User: The target is the Asp23/Gls24 family envelope stress response protein, and the binder is a nanobody. Residues are numbered sequentially along each chain.
Target sequence: MSAKVTNQYGNIEIDNQVIAQVVYRAAMESYGLVGLAYKSKGIVELLKGENATKGVRVEEVEEDAIAIELYVIIQYGTNISTVANNIIDRVKYVVEKMTGVRVTRIDINVQGIRVK
Starting nanobody: QVQLVESGGGLVQAGGSLRLSCAASGRTSSIHVTGWFRQAPGKEREIVGAIFSSGHITYYADSVRGRVTISRDYAQNTVYLQMNSLKPEDTAVYYCAAITSDDVRDLDDEGMYDYWGQGTQVTVSS

Computed backbone of the complex, before any changes:
Amino acid sequence: MSAKVTNQYGNIEIDNQVIAQVVYRAAMESYGLVGLAYKSKGIVELLKGENATKGVRVEEVEEDAIAIELYVIIQYGTNISTVANNIIDRVKYVVEKMTGVRVTRIDINVQGIRVK
Amino acid sequence: QVQLVESGGGLVQAGGSLRLSCAASGRTSSIHVTGWFRQAPGKEREIVGAIFSSGHITYYADSVRGRVTISRDYAQNTVYLQMNSLKPEDTAVYYCAAITSDDVRDLDDEGMYDYWGQGTQVTVSS
Repeated sequence: MSAKVTNQYGNIEIDNQVIAQVVYRAAMESYGLVGLAYKSKGIVELLKGENATKGVRVEEVEEDAIAIELYVIIQYGTNISTVANNIIDRVKYVVEKMTGVRVTRIDINVQGIRVK
Repeated sequence: QVQLVESGGGLVQAGGSLRLSCAASGRTSSIHVTGWFRQAPGKEREIVGAIFSSGHITYYADSVRGRVTISRDYAQNTVYLQMNSLKPEDTAVYYCAAITSDDVRDLDDEGMYDYWGQGTQVTVSS
């Protein structure tokens, strides 16, 4: 699936997997984020490498607009709202700047808080 | 001061669905997190999940993850707990609770929650 951006030069189609990579990289710059998570068979595990985008869901809302869901593990001892809102702000900024696709909504699904 | 009232409890068959409501009144603008807890007979009360006031940040306990959804209706100051694929072990009194501190570092600690509802009974028959 892909998002489309139309400008004075034509149409640009951007694969949702590319958008997910941008989202992952942007999110990991945020203080207090341990990593993205994926739940498989009832077990939540941190995602690394090429599997990291499994913690990102991109949904096309309109031709040039997307919604994003992030599945995260937050560092224990941090303010959850601050960490999550920083992720939202950073991801929205980076995705829109790099791709030109509008981000209408970002939801943060906390999968766990690293206690250890 | 905040008041919370749960509703929507009742008897449901295993595999069924039920939606609980938590209506908030009073100084509702002070609420930063609304959480759902449950207490089964003979067990300690445990978190089910939580939603932040923005509606963009959620948490779910492992025991219910994938089977419940928490959402809110800003116009009615109401938070919902949608429960699907109900099992007999989901039988409990369900409580909603609110955190009014803006420095939230833990969601499953009952001590973080300043206000509590009176609870609503959910019974799942086999």
Every structure and every effect on binding discussed here is inferred by computation; none has been measured. For the first trial, what verdict would you give Y to L at position 59, in CDR2, for binding the target?

Model: Unfavourable; predicted binding goes down by a large margin. In the starting design, Y59 packs against the target's V110. With L59, the model no longer settles on a dependable placement, so there are no new contacts to compare. Leucine is also hydrophobic, so losing the aromatic ring and its hydroxyl may matter, but the contacts alone don't explain so large a fall. The starting design remains the running best.

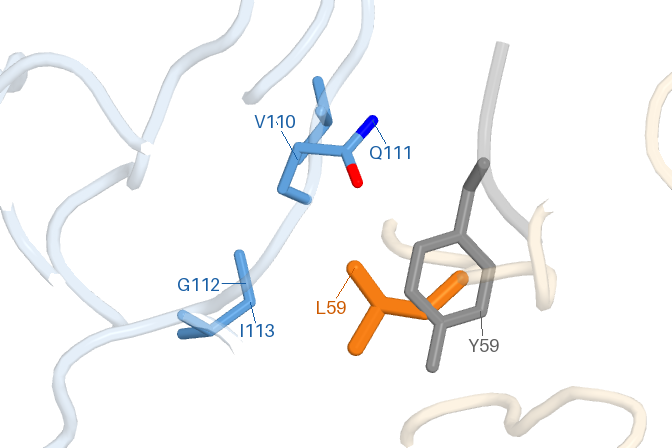
Close-up of Y to L at position 59, with the old side chain in gray, the new one in orange and target residues V110, Q111, G112 and I113 in blue. Throughout, dashed lines are the polar contacts of just the one model drawn; only those that persist from model to model count as bonds in the text.

User: Is the pair H to S at position 56 and T to I at position 58, both in CDR2, likely to make the binder stickier toward the target?

Model: No, it is likely far less sticky, by prediction. In the running best, H56 hydrogen-bonds to the target's R105 and D107 and packs on R105, while T58 hydrogen-bonds to N109. Both also pair with the target strand through their backbones, H56 at I108 and T58 at I108 and V110. The double mutant has no trustworthy modelled interface. Serine is smaller than histidine, and isoleucine's side chain cannot hydrogen-bond, so lost polar contacts are a plausible cause. The two mutations came together, so neither can be singled out. The running best is unchanged.

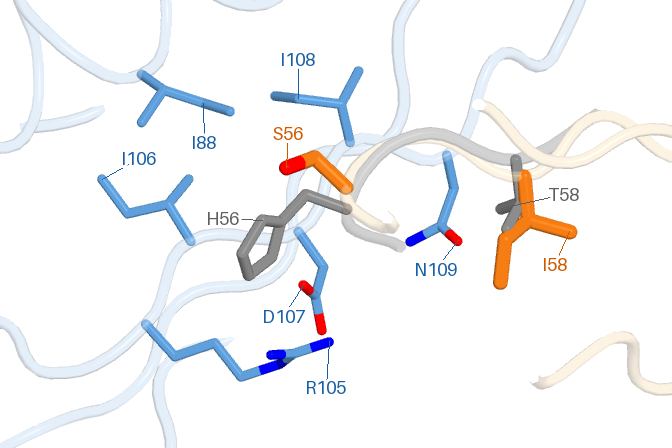
Close-up of H to S at position 56 and T to I at position 58, laid onto the earlier design's pose, with target residues R105, D107, I108 and N109 among those drawn.

User: I wonder if you could help me understand the effect of H to R at position 56 together with T to R at position 58 on how well the binder recognises the target.

Model: Recognition improves, according to the predictions, and this double mutant becomes the running best. R58 forms a salt bridge with the target's D107, and both positions keep their backbone pairing with the strand. There are costs: both arginines sit close to the target's R105, which is also positive, the side-chain hydrogen bonds of H56 and T58 go, and D103 in CDR3 loses its hydrogen bond to N79. The new charge pairing with D107 may outweigh these losses, though the trial doesn't separate the two arginines.

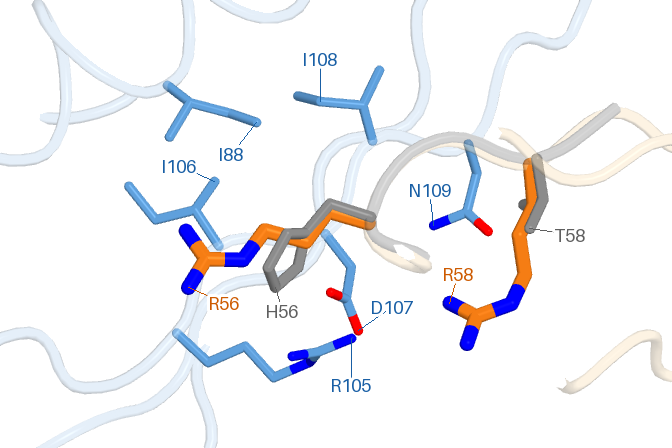
Close-up of H to R at position 56 and T to R at position 58, with target residues R105, D107, I108 and N109 among those drawn.

User: Characterise the effect of Y to F at position 59, in CDR2, combined with L to Y at position 107, in CDR3, on binding to the target.

Model: Unfavourable: predicted binding suffers badly. Before the change, Y59 packs on V110 and L107 packs on I80. Afterwards, the model gives no reliable position for either new side chain. F59 keeps the ring but drops the hydroxyl, while Y107 puts a larger, more polar group where leucine met a hydrophobic residue. Either could contribute, and the trial can't say which does. The double-arginine design stays in front.

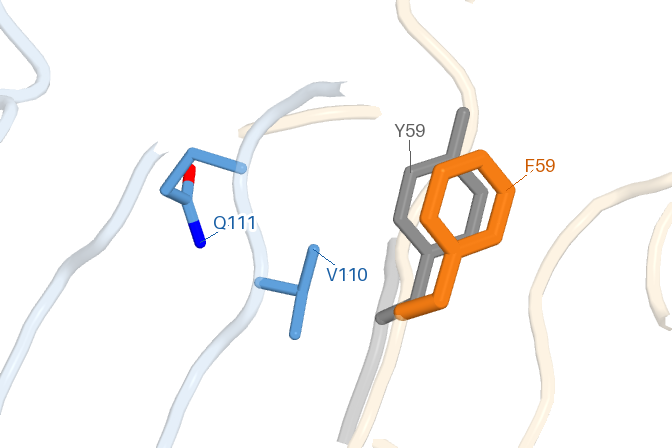
Close-up of Y to F at position 59, with target residues V110 and Q111.

User: May I ask you to tell me whether the variant with G to R at position 55, R to W at position 58 and L to M at position 107 binds the target less or more avidly than the running best?

Model: Far less avidly, by prediction, so it is set aside. W58 packs on D107 and keeps the backbone pairing with I108 and V110, but being uncharged it gives up the salt bridge. R56 now makes a salt bridge with D107 instead. At position 55, a backbone hydrogen bond to the target's R105 is exchanged for side-chain contact with N85. M107 still packs on I80 and adds V110, and D62 gains a backbone hydrogen bond to K39. With so many contacts kept or replaced, the interface doesn't account for the size of the drop.

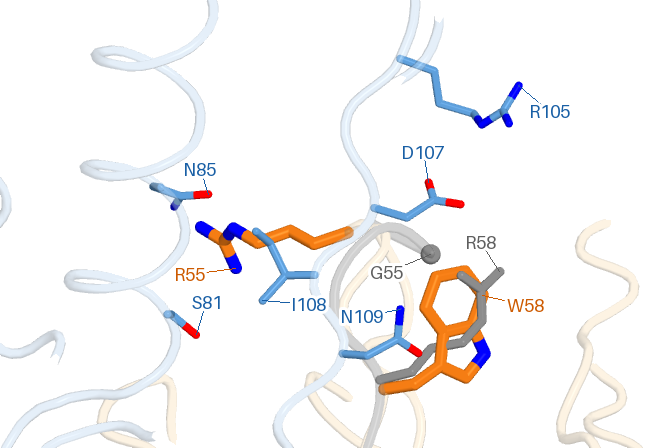
Close-up of G to R at position 55 and R to W at position 58, with target residues N85, R105, D107 and I108 among those drawn.

User: What verdict would you give the CDR2 triple of F to V at position 52, R to M at position 58 and Y to L at position 59 for binding the target?

Model: Unfavourable; predicted binding goes down steeply, and the running best holds. F52 had packed on I80 and S81, R58 had paired with D107, and Y59 had packed on V110. None of the replacements is placed with any certainty. Valine is smaller than phenylalanine and methionine carries no charge, so weaker packing and a lost salt bridge are both possible causes. The trial leaves the three mutations entangled.

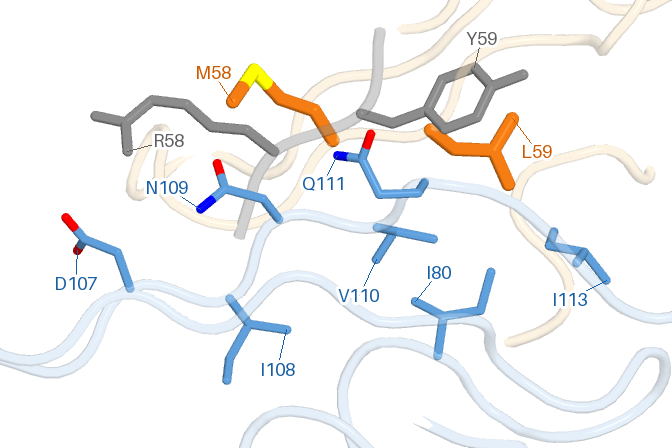
Close-up of R to M at position 58 and Y to L at position 59, with target residues D107, I108, N109 and V110 among those drawn.

User: Is the combination of F to I at position 52, G to K at position 55 and R to Y at position 58 likely to make the binder stickier toward the target?

Model: No, likely much less sticky, on the predictions. I52 keeps its contact with S81 but loses I80. K55 packs on N85, in place of the backbone hydrogen bond to the target's R105. Y58 packs on D107 and retains the backbone pairing, but cannot form a salt bridge; R56 takes up that pairing. R65, in the framework, loses its hydrogen bond to the backbone of Q111. The smaller side chain at position 52 may weaken packing, but the shares of the three mutations are unknown. The running best is kept.

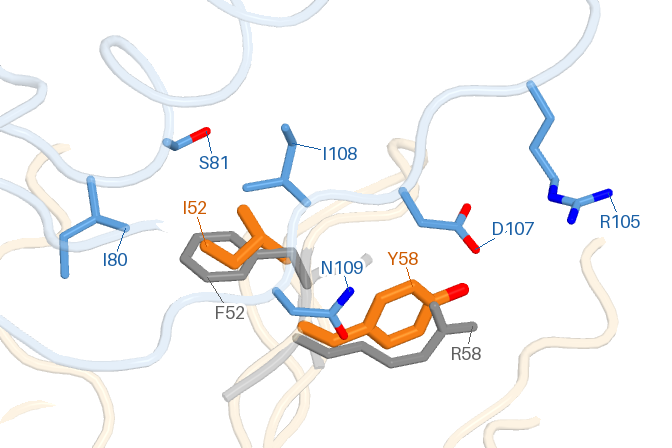
Close-up of F to I at position 52 and R to Y at position 58, with target residues I80, S81, D107 and I108 among those drawn.

User: I wonder if you could help me understand the effect of D to E at position 106, in CDR3, on how well the binder recognises the target.

Model: Recognition improves, as predicted, and E106 is carried forward in the new running best. D106 has only marginal contact with I80 and I113. E106 keeps the negative charge on a longer side chain and packs on Y76, so extra reach may help. Elsewhere, I57 gains packing on S81, and D103 regains a hydrogen bond to N79.

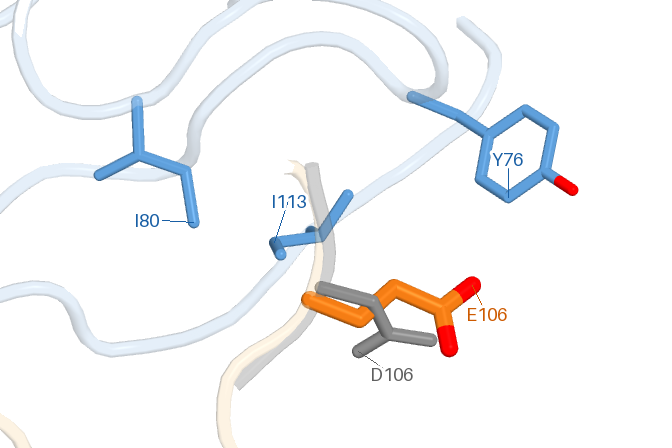
Close-up of D to E at position 106, with target residues Y76, I80 and I113.

User: Characterise the effect of R to N at position 58, in CDR2, with V to L at position 104, in CDR3, on binding to the target.

Model: Unfavourable: predicted binding suffers heavily, and the E106 design remains the running best. R58 had its salt bridge with D107 and backbone pairing with I108 and V110; V104 had paired with I80, backbone to backbone. The variant's interface cannot be modelled with confidence. Asparagine is neutral and shorter, so it cannot replace the salt bridge, which may be part of the problem. The contribution of L104 is unresolved.

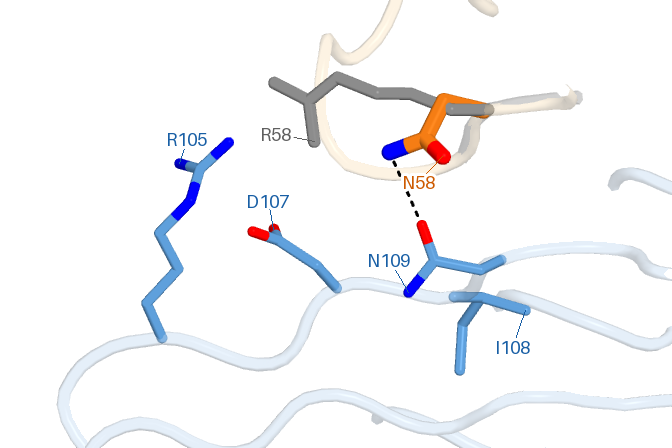
Close-up of R to N at position 58, with target residues R105, D107, I108 and N109.

User: May I ask you to tell me whether the variant with I to V at position 57, in CDR2, binds the target less or more avidly than the running best?

Model: Much less avidly, by prediction, and here a single mutation is responsible. I57 packs on S81 and A84 of the target helix. V57 is hydrophobic too, but smaller, and the model finds no dependable arrangement for it. Reduced packing is a reasonable inference, although the size of the loss is striking for so modest a change. The running best keeps I57.

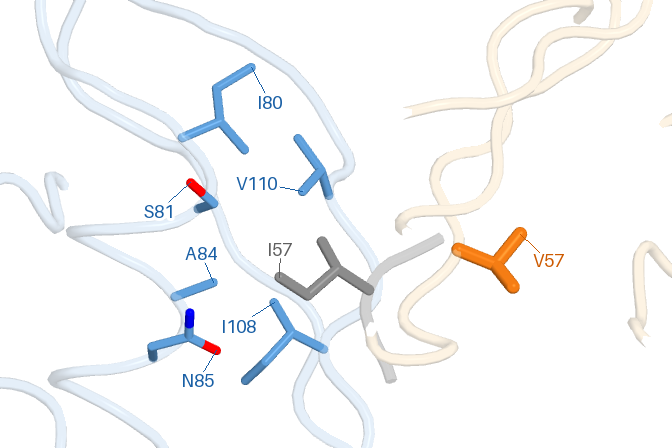
Close-up of I to V at position 57, laid onto the earlier design's pose, with target residues S81, A84, I108 and V110 among those drawn.

User: What verdict would you give Y to L at position 59, in CDR2, joined by D to R at position 108 and M to L at position 112, both in CDR3, for binding the target?

Model: Favourable; predicted binding goes up, and all three mutations enter the running best. L59 packs on V110, just as Y59 did. R108 makes only slight contact with I113, where D108 had no lasting contact, and position 112 touches nothing on the target before or after. D62 gains a backbone hydrogen bond to K39. These small differences don't really explain the gain. L59 was unfavourable alone in the starting design, so its effect may depend on the surrounding sequence, but the trial doesn't show which partner matters.

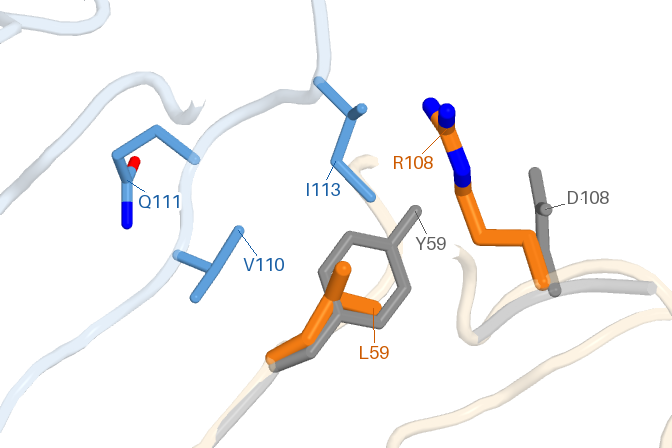
Close-up of Y to L at position 59 and D to R at position 108, with target residues V110, Q111 and I113.

User: Is the set of R to K at position 58, V to I at position 104 and L to A at position 107 likely to make the binder stickier toward the target?

Model: No, likely far less sticky, in the predictions. K58 keeps the positive charge and the backbone pairing, yet shows no salt bridge with D107. I104 preserves the backbone hydrogen bonds with I80. A107 loses the packing that L107 had on I80, as expected of a much smaller side chain. F52 and I57 also lose contact with S81, and I57 with I108. Weaker hydrophobic packing is a likely factor, but the three mutations aren't separated. The running best stands.

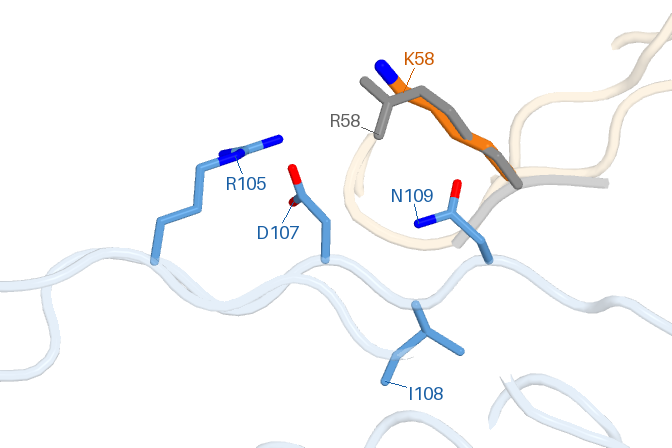
Close-up of R to K at position 58, with target residues R105, D107, I108 and N109.

User: I wonder if you could help me understand the effect of R to G at position 105, in CDR3, on how well the binder recognises the target.

Model: Recognition suffers greatly, by prediction. The binder's R105 uses its side chain to hydrogen-bond to the backbone of G77, and it packs on G77 and T78 in the target loop. Glycine has no side chain to do either, which probably explains much of the loss. No firm pose emerges for the variant, and R105 stays in the running best.

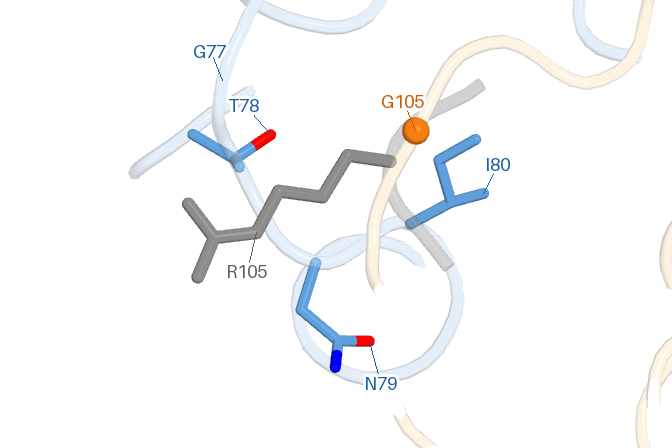
Close-up of R to G at binder position 105, laid onto the earlier design's pose, with target residues G77, T78, N79 and I80.

User: Characterise the effect of E to V at position 106, in CDR3, on binding to the target.

Model: Unfavourable: predicted binding is much weaker, so E106 is retained. In the current running best, E106 has only light contact with I80 and I113; its earlier packing on Y76 is no longer seen. V106 is shorter and uncharged, and its placement is uncertain. Losing the acidic group may be harmful, but the listed contacts show no charged partner for it and don't explain the size of the effect.

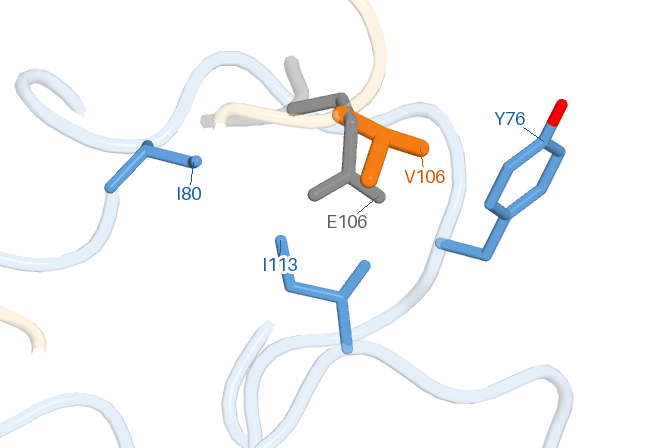
Close-up of E to V at position 106, laid onto the earlier design's pose, with target residues Y76, I80 and I113.

User: May I ask you to tell me whether the variant with F to T at position 52, R to F at position 56 and R to L at position 58, all in CDR2, binds the target less or more avidly than the running best?

Model: Far less avidly, by prediction, and the running best is untouched. F52 packs on I80 and S81, R56 packs on I88 and pairs with I108 through its backbone, and R58 holds the salt bridge with D107. The triple mutant yields no interface worth reading in detail. Threonine is smaller and more polar than phenylalanine, and leucine cannot pair with D107's charge. Both changes could hurt, but no single mutation can be blamed.

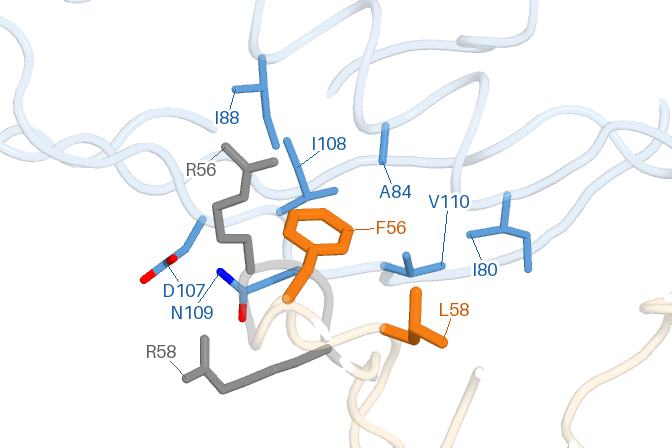
Close-up of R to F at position 56 and R to L at position 58, laid onto the earlier design's pose, with target residues I88, D107, I108 and V110 among those drawn.

User: What verdict would you give R to N at position 105, in CDR3, for binding the target?

Model: Unfavourable; predicted binding goes down, though less severely than with glycine at this position. N105 still packs on G77, but it loses the hydrogen bond to that residue's backbone and the contact with T78. Its shorter side chain is a likely reason. Elsewhere, R56 moves into contact with the target's R105, a like charge, and D62 loses its backbone hydrogen bond to K39. The running best keeps its arginine.

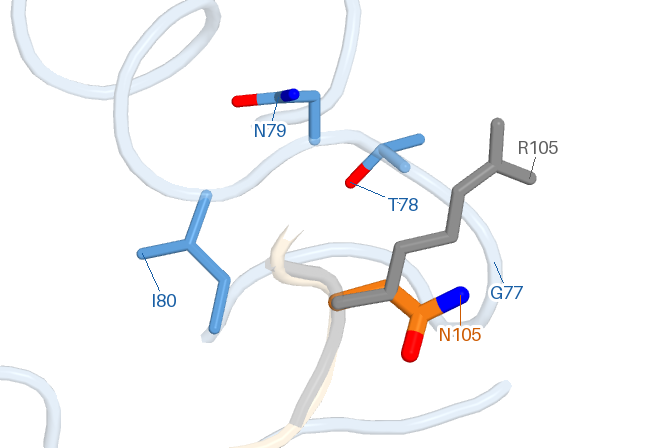
Close-up of R to N at binder position 105, with target residues G77, T78, N79 and I80.

User: Is the combination of R to H at position 56, R to T at position 58 and R to D at position 108, which restores the starting residue at all three places, likely to make the binder stickier toward the target?

Model: No, likely much less sticky, on the predictions. The changes remove R56's packing on I88, R58's salt bridge with D107 and R108's faint contact with I113. The model offers no settled pose in their place. Losing the charge pairing with D107 is a plausible contributor, but the three reversions were made together. The running best keeps all three arginines.

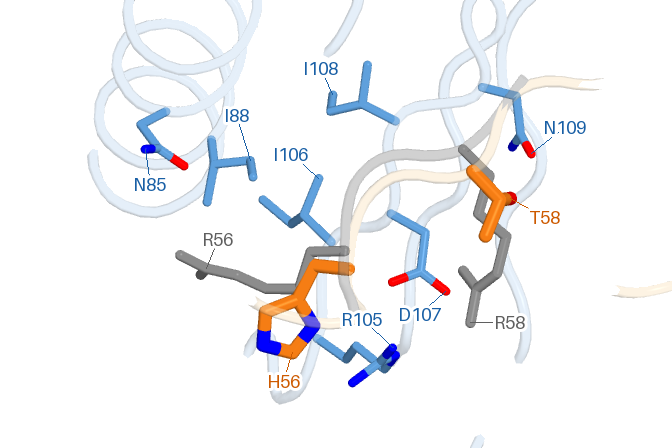
Close-up of R to H at position 56 and R to T at position 58, laid onto the earlier design's pose, with target residues I88, R105, D107 and I108 among those drawn.

User: I wonder if you could help me understand the effect of F to I at position 52, in CDR2, on how well the binder recognises the target.

Model: Recognition suffers, by prediction, though this isn't one of the steepest falls. I52 still packs on I80 but loses S81, and I57 loses S81 as well. H32 gains a hydrogen bond to S81, which evidently doesn't compensate. Isoleucine is smaller than phenylalanine and lacks its aromatic ring, so poorer packing on the helix is the likely reason. F52 stays.

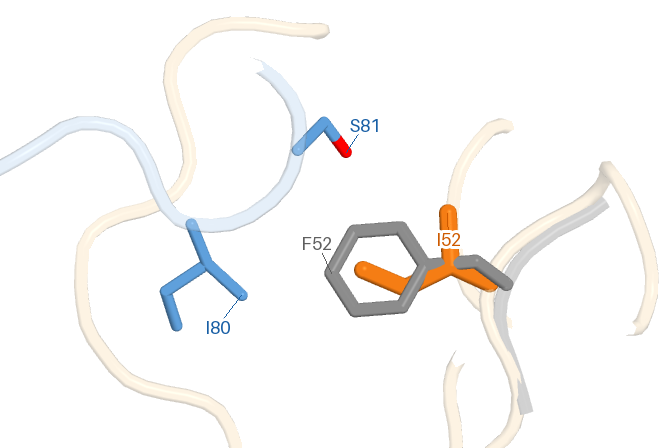
Close-up of F to I at position 52, with target residues I80 and S81.

User: Which design is the best overall, and what does this target want from a binder?

Model: The best is the design that gained L59, R108 and L112, on top of R56, R58 and E106. It is predicted to bind far better than the starting nanobody.
Final nanobody: QVQLVESGGGLVQAGGSLRLSCAASGRTSSIHVTGWFRQAPGKEREIVGAIFSSGRIRLYADSVRGRVTISRDYAQNTVYLQMNSLKPEDTAVYYCAAITSDDVRELRDEGLYDYWGQGTQVTVSS

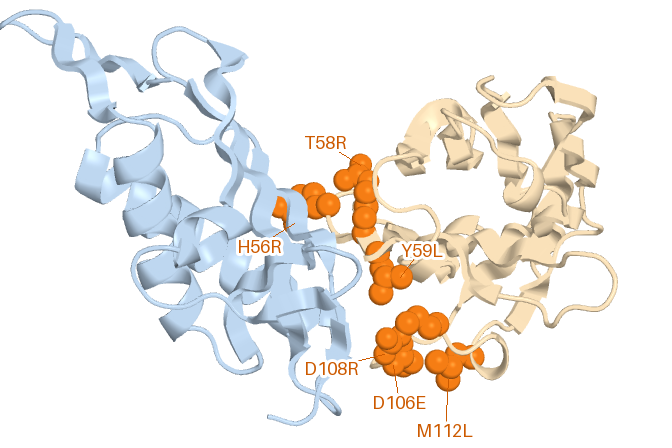
The whole final complex, with the target in pale blue, the binder in pale orange and the side chains that differ from the start as orange spheres.

The predictions favor a CDR2 that covers both the target's helix and its neighbouring strand. On the helix, keep a large aromatic at position 52 for I80 and S81, and isoleucine at position 57 for S81 and A84; F to I and I to V were each unfavourable alone. On the strand, the backbone pairing of positions 56 and 58 with I108 and V110 recurs in the modelled poses, but it isn't sufficient by itself. Arginine at position 58 adds a salt bridge with D107, and every replacement tried there fell well short, always alongside other mutations. Arginine at position 56 arrived with R58, so its own value is less certain. Position 59 needs a hydrophobic contact with V110, but whether leucine suits it appears to depend on the rest of the sequence.

In CDR3, arginine at position 105 is strongly favored for reaching the G77 and T78 loop; asparagine is predicted to be worse and glycine much worse. Leucine at position 107 suits I80, although its replacements were never tested alone. An acidic residue is favored at position 106, glutamate over aspartate, for reasons the contacts leave partly open. The backbone links from D102 to N79 and from V104 to I80 complete this side of the interface, while the benefits of R108 and L112 remain unseparated.

Avoid trimming the hydrophobic side chains that face the helix, removing the charge opposite D107, or shortening the arginine that reaches the loop. A new contact is no guarantee of a better design: several variants gained contacts and were still predicted to bind less well.